# Fitting an antibody to a mixed polar and hydrophobic site on MazF

This site mixes charged side chains, hydrophobic patches and a loop with exposed backbone. The chemical problem is to cover the greasy parts while giving any buried polar group a partner to replace the water it loses.

The target is the transcriptional modulator of MazE/toxin, MazF, from Desulfurellales, possibly a single domain of it: MTRYSFGDIVIIGFPFTNMNNAVMRPAMVLVDIGDEDVIVCKITSQKRDVDTDLYINNWRDKGLLRQSYVRLSKIATLNRKDIKKKMDRLNEEDIEKAKDILRKLLEL

The starting binder is an antibody Fv: VH: EVQLVESGGGLVQPGGSLRLSCAASGFTVDNFPIHWVRQAPGQGLEWVAYIDADSGSTSYADSVKGRFTISADTSKNTAYLQMNSLRAEDTAVYYCARKAFDIDAPPFTSYFYYWGQGTLVTVSS VL: DIQMTQSPSSLSASVGDRVTITCRASQSIGDGLAWYQQKPGKAPKLLIYSATSLASGVPSRFSGSRSGTDFTLTISSLQPEDFATYYCQQSPSYGTPGTFGQGTKVEIK

Predicted starting complex, target first:
Amino acid sequence: MTRYSFGDIVIIGFPFTNMNNAVMRPAMVLVDIGDEDVIVCKITSQKRDVDTDLYINNWRDKGLLRQSYVRLSKIATLNRKDIKKKMDRLNEEDIEKAKDILRKLLEL
Amino acid sequence: EVQLVESGGGLVQPGGSLRLSCAASGFTVDNFPIHWVRQAPGQGLEWVAYIDADSGSTSYADSVKGRFTISADTSKNTAYLQMNSLRAEDTAVYYCARKAFDIDAPPFTSYFYYWGQGTLVTVSS
Amino acid sequence: DIQMTQSPSSLSASVGDRVTITCRASQSIGDGLAWYQQKPGKAPKLLIYSATSLASGVPSRFSGSRSGTDFTLTISSLQPEDFATYYCQQSPSYGTPGTFGQGTKVEIK
């Protein structure tokens, strides 16, 4: 029923674990295929010196308690049922930056 | 920017009713549970109720069960607290509040980062 | 049911003093504790989350620590704007309300 869009911030079960809500993590949606599959990127508070991370502007307004990054190099396909809650959405400036980084990363 | 604005407080007689509103901006109420927290004069903070408008889930403190009803109108981005059978001990400033998450914590720890300014409810004869 | 016992209920201090406020949980809550500051006529403001982490915009003179079920809020050098009431709150589970301590009023000496 719920459709997700590029730039949505969600809470997910981590891939390849025995998922009964034992481990939950934030992620950014890349694409909702429209069937059982949703493609996401990891969100983390750990800063790294890499050009494939996107700093989340206005993270305080996004329901996050500290500086956070989308790690665009950490892509996973999830079952839709593994998405537990939508938290918020990146602002448009960050969405455009994310798209630029992904184009470069994927050689498009 | 996230903002929460309460309204609807006032003076009411014991046994009366009052409806509080919490108007939200900077987020949609179906994405985050809305909580009500109250504070009687000179007293500490007491959680009252929450609604998760997405799932329809609600919960109430024992002190208000059966008398208060929380609801949400997502088209107006507003949560409501209907207070019936009011008692003198319900006299308080009522805050609406929303949580933010510790992204590094074990699952689902969250804390009241966003607060409204409160609305006063006085129940007296 | 988790009880939060906060002490002292009030204290008097001078600008520049080191102030310590304690909150004890009746059972283990891990690092799942927040500290709030509230000034008269104002909503509470989150200071510390997850026992030790400073919320955005909170001055570094505030710090939190944990030893077992004992949690401490410290103000290293009290400033005039720090005269307020402080509350601890245990970490809420999803949808479930957190338990607040009774509060500690910090007054000017």

HC and LC mark the antibody's heavy and light chains, and residues without either label belong to the target. Numbering is sequential along each chain. Every structure and binding effect described here is predicted by computation rather than measured.

At the start, HC CDR-H3 lies along the target's Gly63–Arg66 loop, HC Asp52 and Asp54 pair with Lys85, and the LC contacts Trp59, Arg60, Leu65 and Arg66. Each mutant is built from the current lead and compared with it.

## 1. HC Pro106→Glu

Predicted binding is stronger with this CDR-H3 edit. The proline has no steady target contact, and the glutamate only brushes Arg25. An acid near that arginine may help, as may releasing proline's backbone constraint, but so light a contact cannot settle the cause. This mutant becomes the current lead.

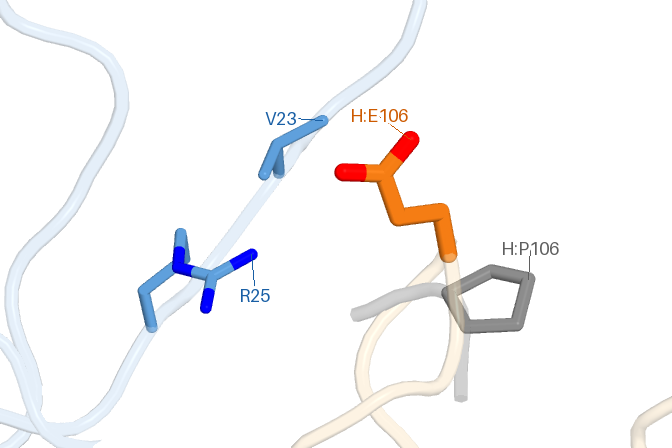
HC Pro106→Glu near Val23 and Arg25, with the old side chain in gray, the new one in orange and target residues in blue. Throughout, dashed lines are the polar contacts of just the one model drawn; the text counts only contacts that most of the models share.

## 2. LC Tyr49→Trp

This framework edit is expected to reduce affinity. The tyrosine rests against Leu65 and hydrogen-bonds to Arg66, whereas the mutant yields no reliable model of the complex. Tryptophan is bulkier and lacks the hydroxyl, so a poor fit is plausible, though uncertain. The tyrosine stays.

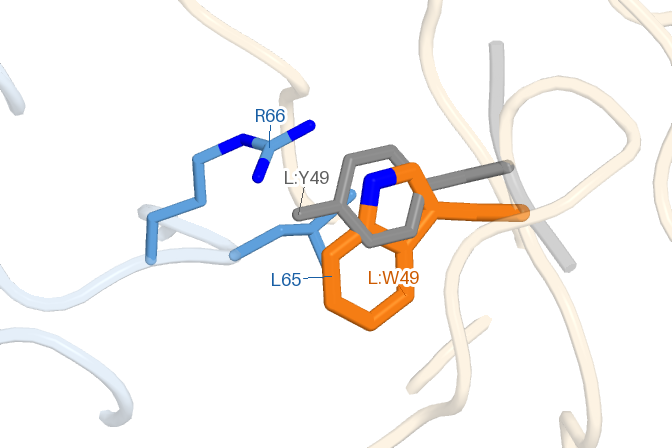
HC-paired light chain edit LC Tyr49→Trp, beside Leu65 and Arg66.

## 3. HC Arg98→Tyr

Predicted affinity is about the same. At the base of CDR-H3, the arginine only grazes Asp61, Lys62 and Gly63, and the tyrosine makes no lasting contact. Elsewhere, HC Asn31 gains a backbone hydrogen bond to Lys85, and HC Phe32 settles against Ile11 and Lys85. There seems to be little direct contact to lose in this background. The edit is not kept.

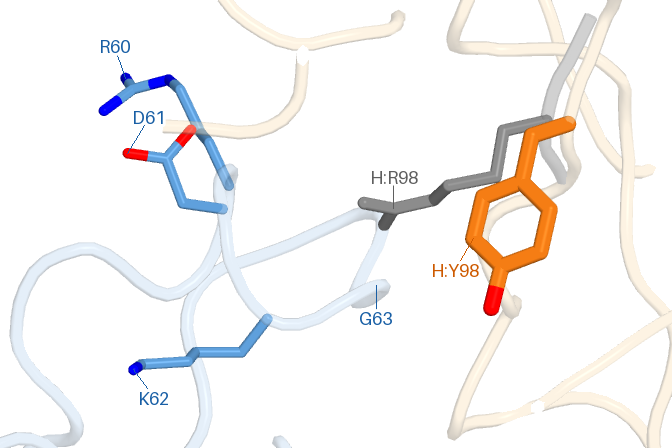
HC Arg98→Tyr, shown with Arg60, Asp61, Lys62 and Gly63.

## 4. HC Ala100→Asn

The edit is predicted to boost binding by a large margin. Alanine simply sits against Gly63 and Leu65. Asparagine retains that packing, extends it to Leu64, and hydrogen-bonds to the backbone of Arg60 and Leu64. Its short amide can both donate and accept hydrogen bonds, which suits exposed main chain.

The neighbors engage too: HC Arg98 bonds to the Asp61 backbone, HC Tyr113 bonds to Arg60, and HC Asn31 meets Met87. The benefit probably reflects this whole network. The mutant takes over as the current lead.

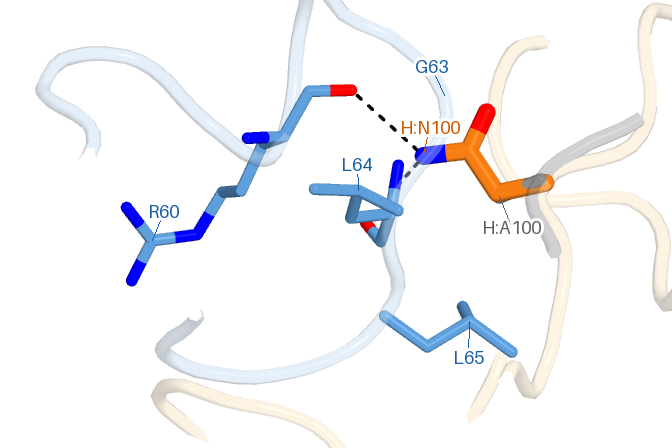
HC Ala100→Asn among Arg60, Gly63, Leu64 and Leu65.

## 5. HC Asn31→Glu

Predicted binding is essentially unchanged. In CDR-H1, the asparagine lies against Lys86 and Met87. Glutamate keeps only the Met87 contact and puts a negative charge near Asp88, while LC Tyr49 and Ser53 pick up hydrogen bonds to Arg66. These changes may offset one another, and the asparagine is retained.

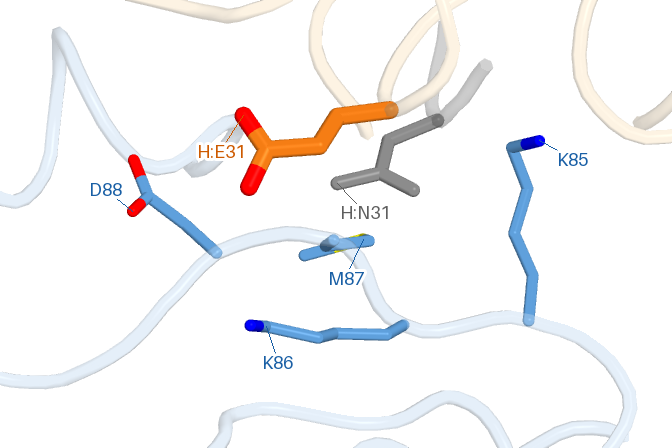
HC Asn31→Glu next to Lys85, Lys86, Met87 and Asp88.

## 6. HC Asn100→Gly

Predicted affinity is far lower. Glycine gives up the bonds to the Arg60 and Leu64 backbone and makes only glancing contact with Gly63 and Leu65. HC Arg98 and Tyr114 also lose their bonds to Asp61, and new bonds from LC Tyr49 and Ser53 to Arg66 do not make up the difference. Together with the alanine comparison, this suggests that the asparagine both grips the target and organizes its neighbors. It stays.

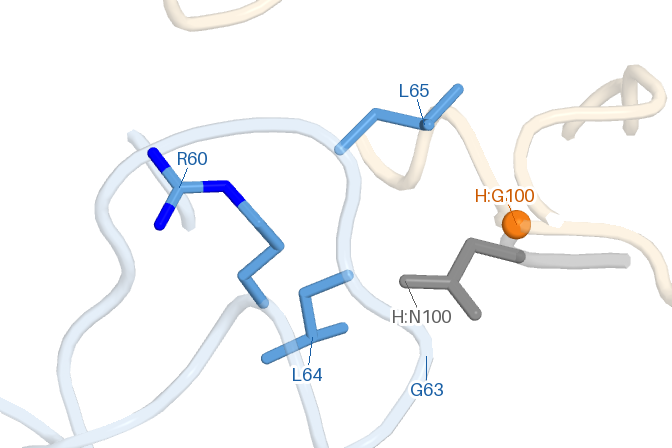
HC Asn100→Gly, with Arg60, Gly63, Leu64 and Leu65.

## 7. HC Tyr114→Lys

This edit is predicted to be harmless, but no help. The CDR-H3 tyrosine packs against Arg60 and Asp61, bonding to the backbone of both and to the Asp61 side chain. Lysine trades all that for a salt bridge with Asp61, apparently an even exchange. The current lead keeps its tyrosine.

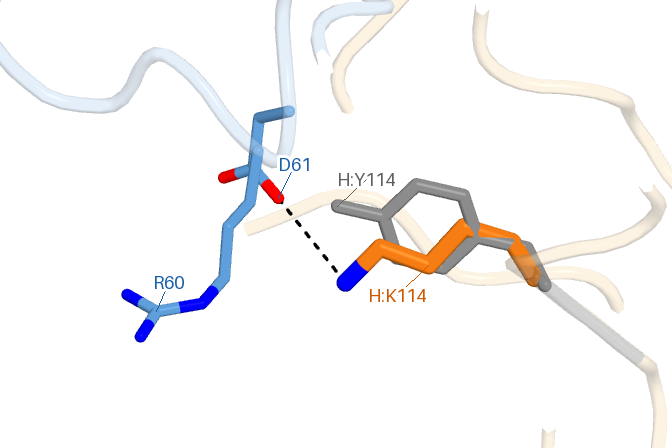
HC Tyr114→Lys facing Arg60 and Asp61.

## 8. HC Arg98→Lys

Although the charge is preserved, predicted binding is much weaker. The arginine now hydrogen-bonds to the Asp61 backbone, while lysine merely skims Gly63. HC Tyr114 loses its own bond to that backbone, and HC Asn31 comes off Lys86.

The reach and hydrogen-bond geometry of the guanidinium group probably matter more than charge alone. Tyrosine was tolerated here before HC Asn100 arrived and this bond formed, so the requirement may depend on that network. The edit is dropped.

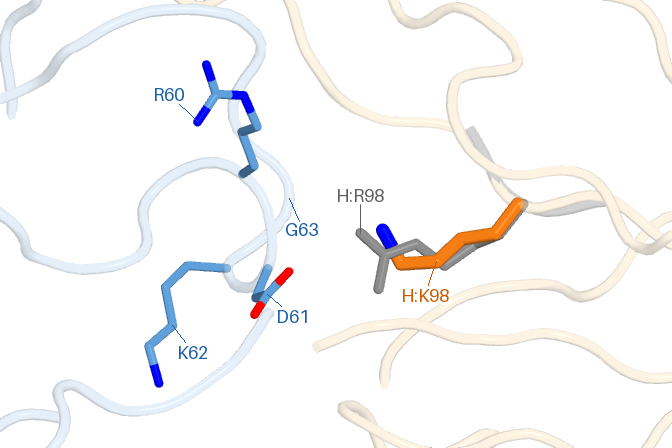
HC Arg98→Lys alongside Arg60, Asp61, Lys62 and Gly63.

## 9. HC Ser55→Asp

No real change in affinity is predicted. Neither side chain at this CDR-H2 position holds a steady contact with the target. Neighboring HC Asp54 gains a salt bridge with Arg3, but without apparent benefit, so the serine remains.

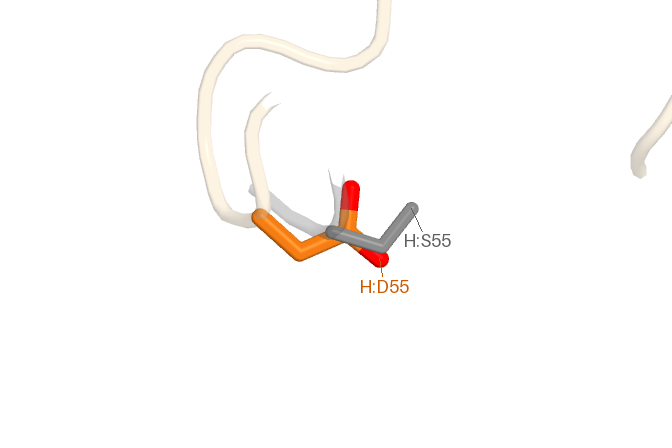
HC Ser55→Asp, with no target residue close enough to draw.

## 10. HC Ile103→Val

Shortening this CDR-H3 side chain leaves predicted binding about where it was. Isoleucine nestles against Pro26, Thr44 and Leu64. Valine touches those and Ile43 as well, while HC Phe108 loses contact with Arg25. The patch seems to accept either branched hydrophobic residue, and the current lead is unchanged.

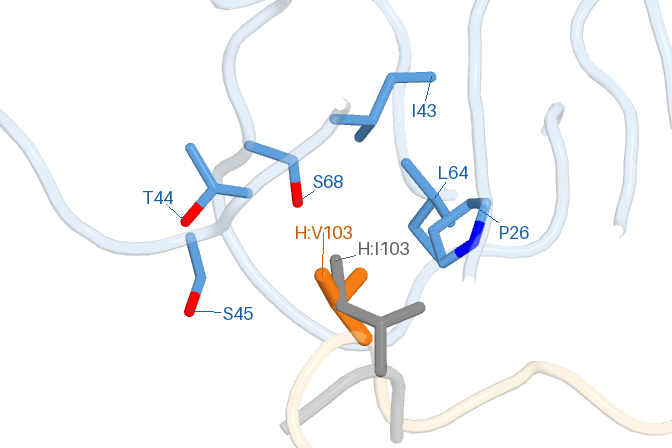
HC Ile103→Val amid Pro26, Ile43, Thr44 and Leu64.

## 11. HC Phe101→Ala

The edit is predicted to diminish binding sharply. In CDR-H3, the phenylalanine ring packs against Ile11 and Met87, while its backbone hydrogen-bonds to the backbone of Gly63 and Leu65. The alanine mutant cannot be placed on the target with confidence. Alanine could in principle make the same backbone bonds, so the missing ring is the likely problem. The edit is discarded.

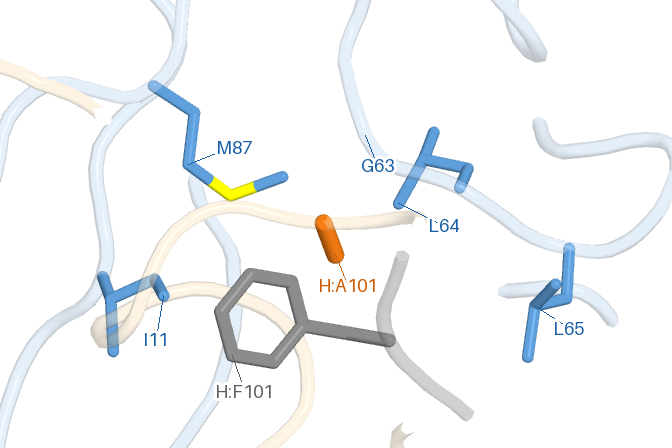
HC Phe101→Ala, with the mutant laid onto the earlier design's pose near Ile11, Gly63, Leu65 and Met87.

## 12. HC Asp104→Lys

Reversing this CDR-H3 charge has little effect on predicted affinity. Aspartate hydrogen-bonds to Ser45 and forms a salt bridge with Arg66. Lysine loses both and lies against Arg66 despite their like charges.

However, HC Asp102 takes over the salt bridge, and LC Tyr49 packs against Arg66 and bonds to the Leu65 backbone, though HC Tyr113 loses its bond to Arg60. The spare acid probably cushions the change. The edit is not carried forward.

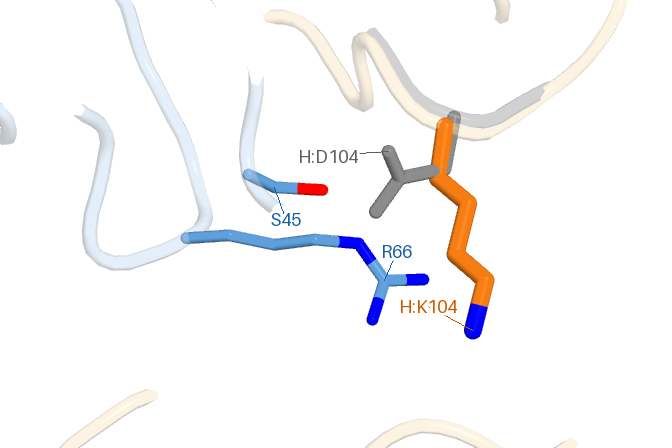
HC Asp104→Lys close to Ser45 and Arg66.

## 13. HC Arg98→Gln

This edit is predicted to be very harmful. The arginine bonds to the Asp61 backbone, but no dependable pose emerges for the glutamine mutant, so its contacts are unknown. Glutamine is shorter and neutral. As with lysine, the result suggests that a different hydrogen-bond donor is not enough once HC Asn100 is present. The arginine stays.

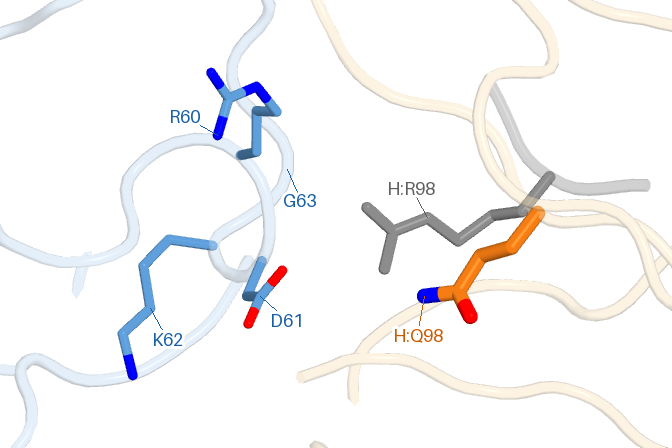
HC Arg98→Gln in the vicinity of Arg60, Asp61, Lys62 and Gly63.

## 14. HC Phe32→Asn

Predicted binding holds roughly steady. This CDR-H1 ring rests on Gly63 and Met87, whereas asparagine only grazes Lys85 and Met87, and HC Asn31 also loses its Met87 contact. The contacts do not explain why so little is lost, but this ring appears far more dispensable than HC Phe101. The edit is not adopted.

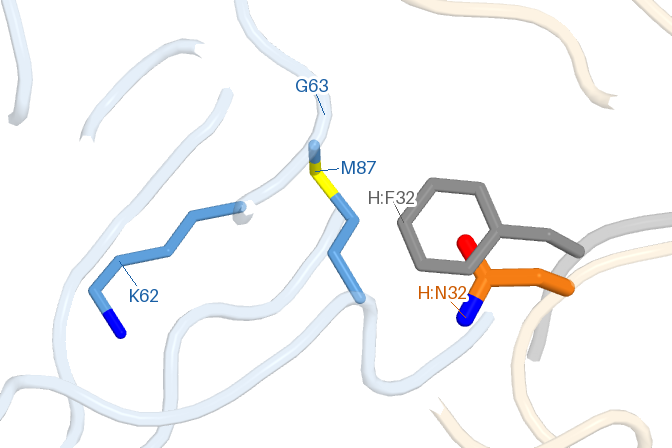
HC Phe32→Asn near Lys62, Gly63 and Met87.

## 15. HC Phe101→Tyr

Adding a hydroxyl to the ring is expected to enhance affinity. Tyrosine keeps the packing against Ile11 and Met87 and the backbone bonds with Gly63 and Leu65. No new contact accounts for the gain. Taken with the alanine result, it suggests that the position needs a large ring and has room for a polar tip. This mutant becomes the current lead.

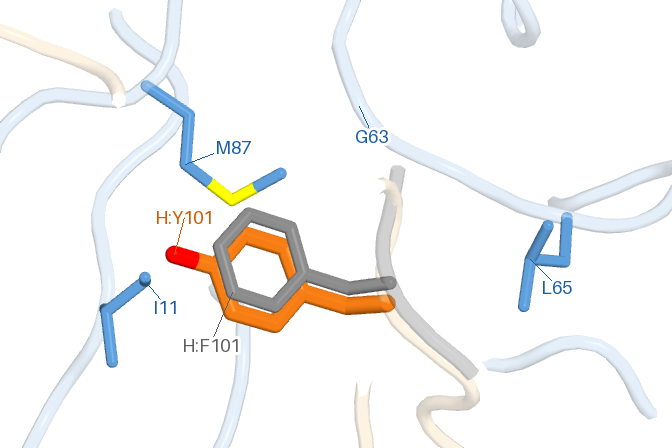
HC Phe101→Tyr, shown with Ile11, Gly63, Leu65 and Met87.

## What this target wants from a binder

The best design overall carries HC Pro106→Glu, HC Ala100→Asn and HC Phe101→Tyr. Its predicted binding is far stronger than that of the starting Fv, and its interface is modelled with confidence.

The final sequence is: VH: EVQLVESGGGLVQPGGSLRLSCAASGFTVDNFPIHWVRQAPGQGLEWVAYIDADSGSTSYADSVKGRFTISADTSKNTAYLQMNSLRAEDTAVYYCARKNYDIDAEPFTSYFYYWGQGTLVTVSS VL: DIQMTQSPSSLSASVGDRVTITCRASQSIGDGLAWYQQKPGKAPKLLIYSATSLASGVPSRFSGSRSGTDFTLTISSLQPEDFATYYCQQSPSYGTPGTFGQGTKVEIK

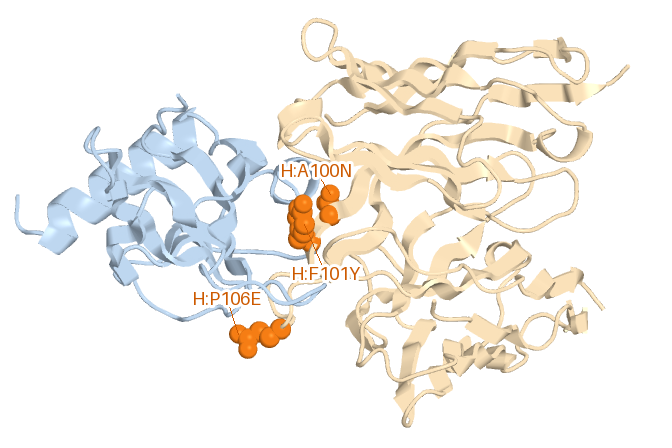
The whole final complex, with the target in pale blue, the binder in pale orange and side chains that differ from the start as orange spheres.

The predictions favor a CDR-H3 that satisfies the target's backbone from Arg60 to Leu65 while covering Ile11 and Met87. That means asparagine at HC 100, arginine beside it at HC 98, and an aromatic ring at HC 101, preferably tyrosine. They also favor glutamate over proline at HC 106, which forms a salt bridge with Arg25 in the final model, and tyrosine at LC 49 against Leu65.

HC 103 accepts isoleucine or valine, and the edits tried at HC 31, 32, 55, 104 and 114 make little predicted difference. The salt bridges from HC Asp52 and Asp54 to Lys85 appear in both the starting and final models, but their importance is untested.

The changes to avoid, on these predictions, are shrinking HC 100 or HC 101, putting tryptophan at LC 49, and replacing HC Arg98 with lysine or glutamine once HC Asn100 is in place.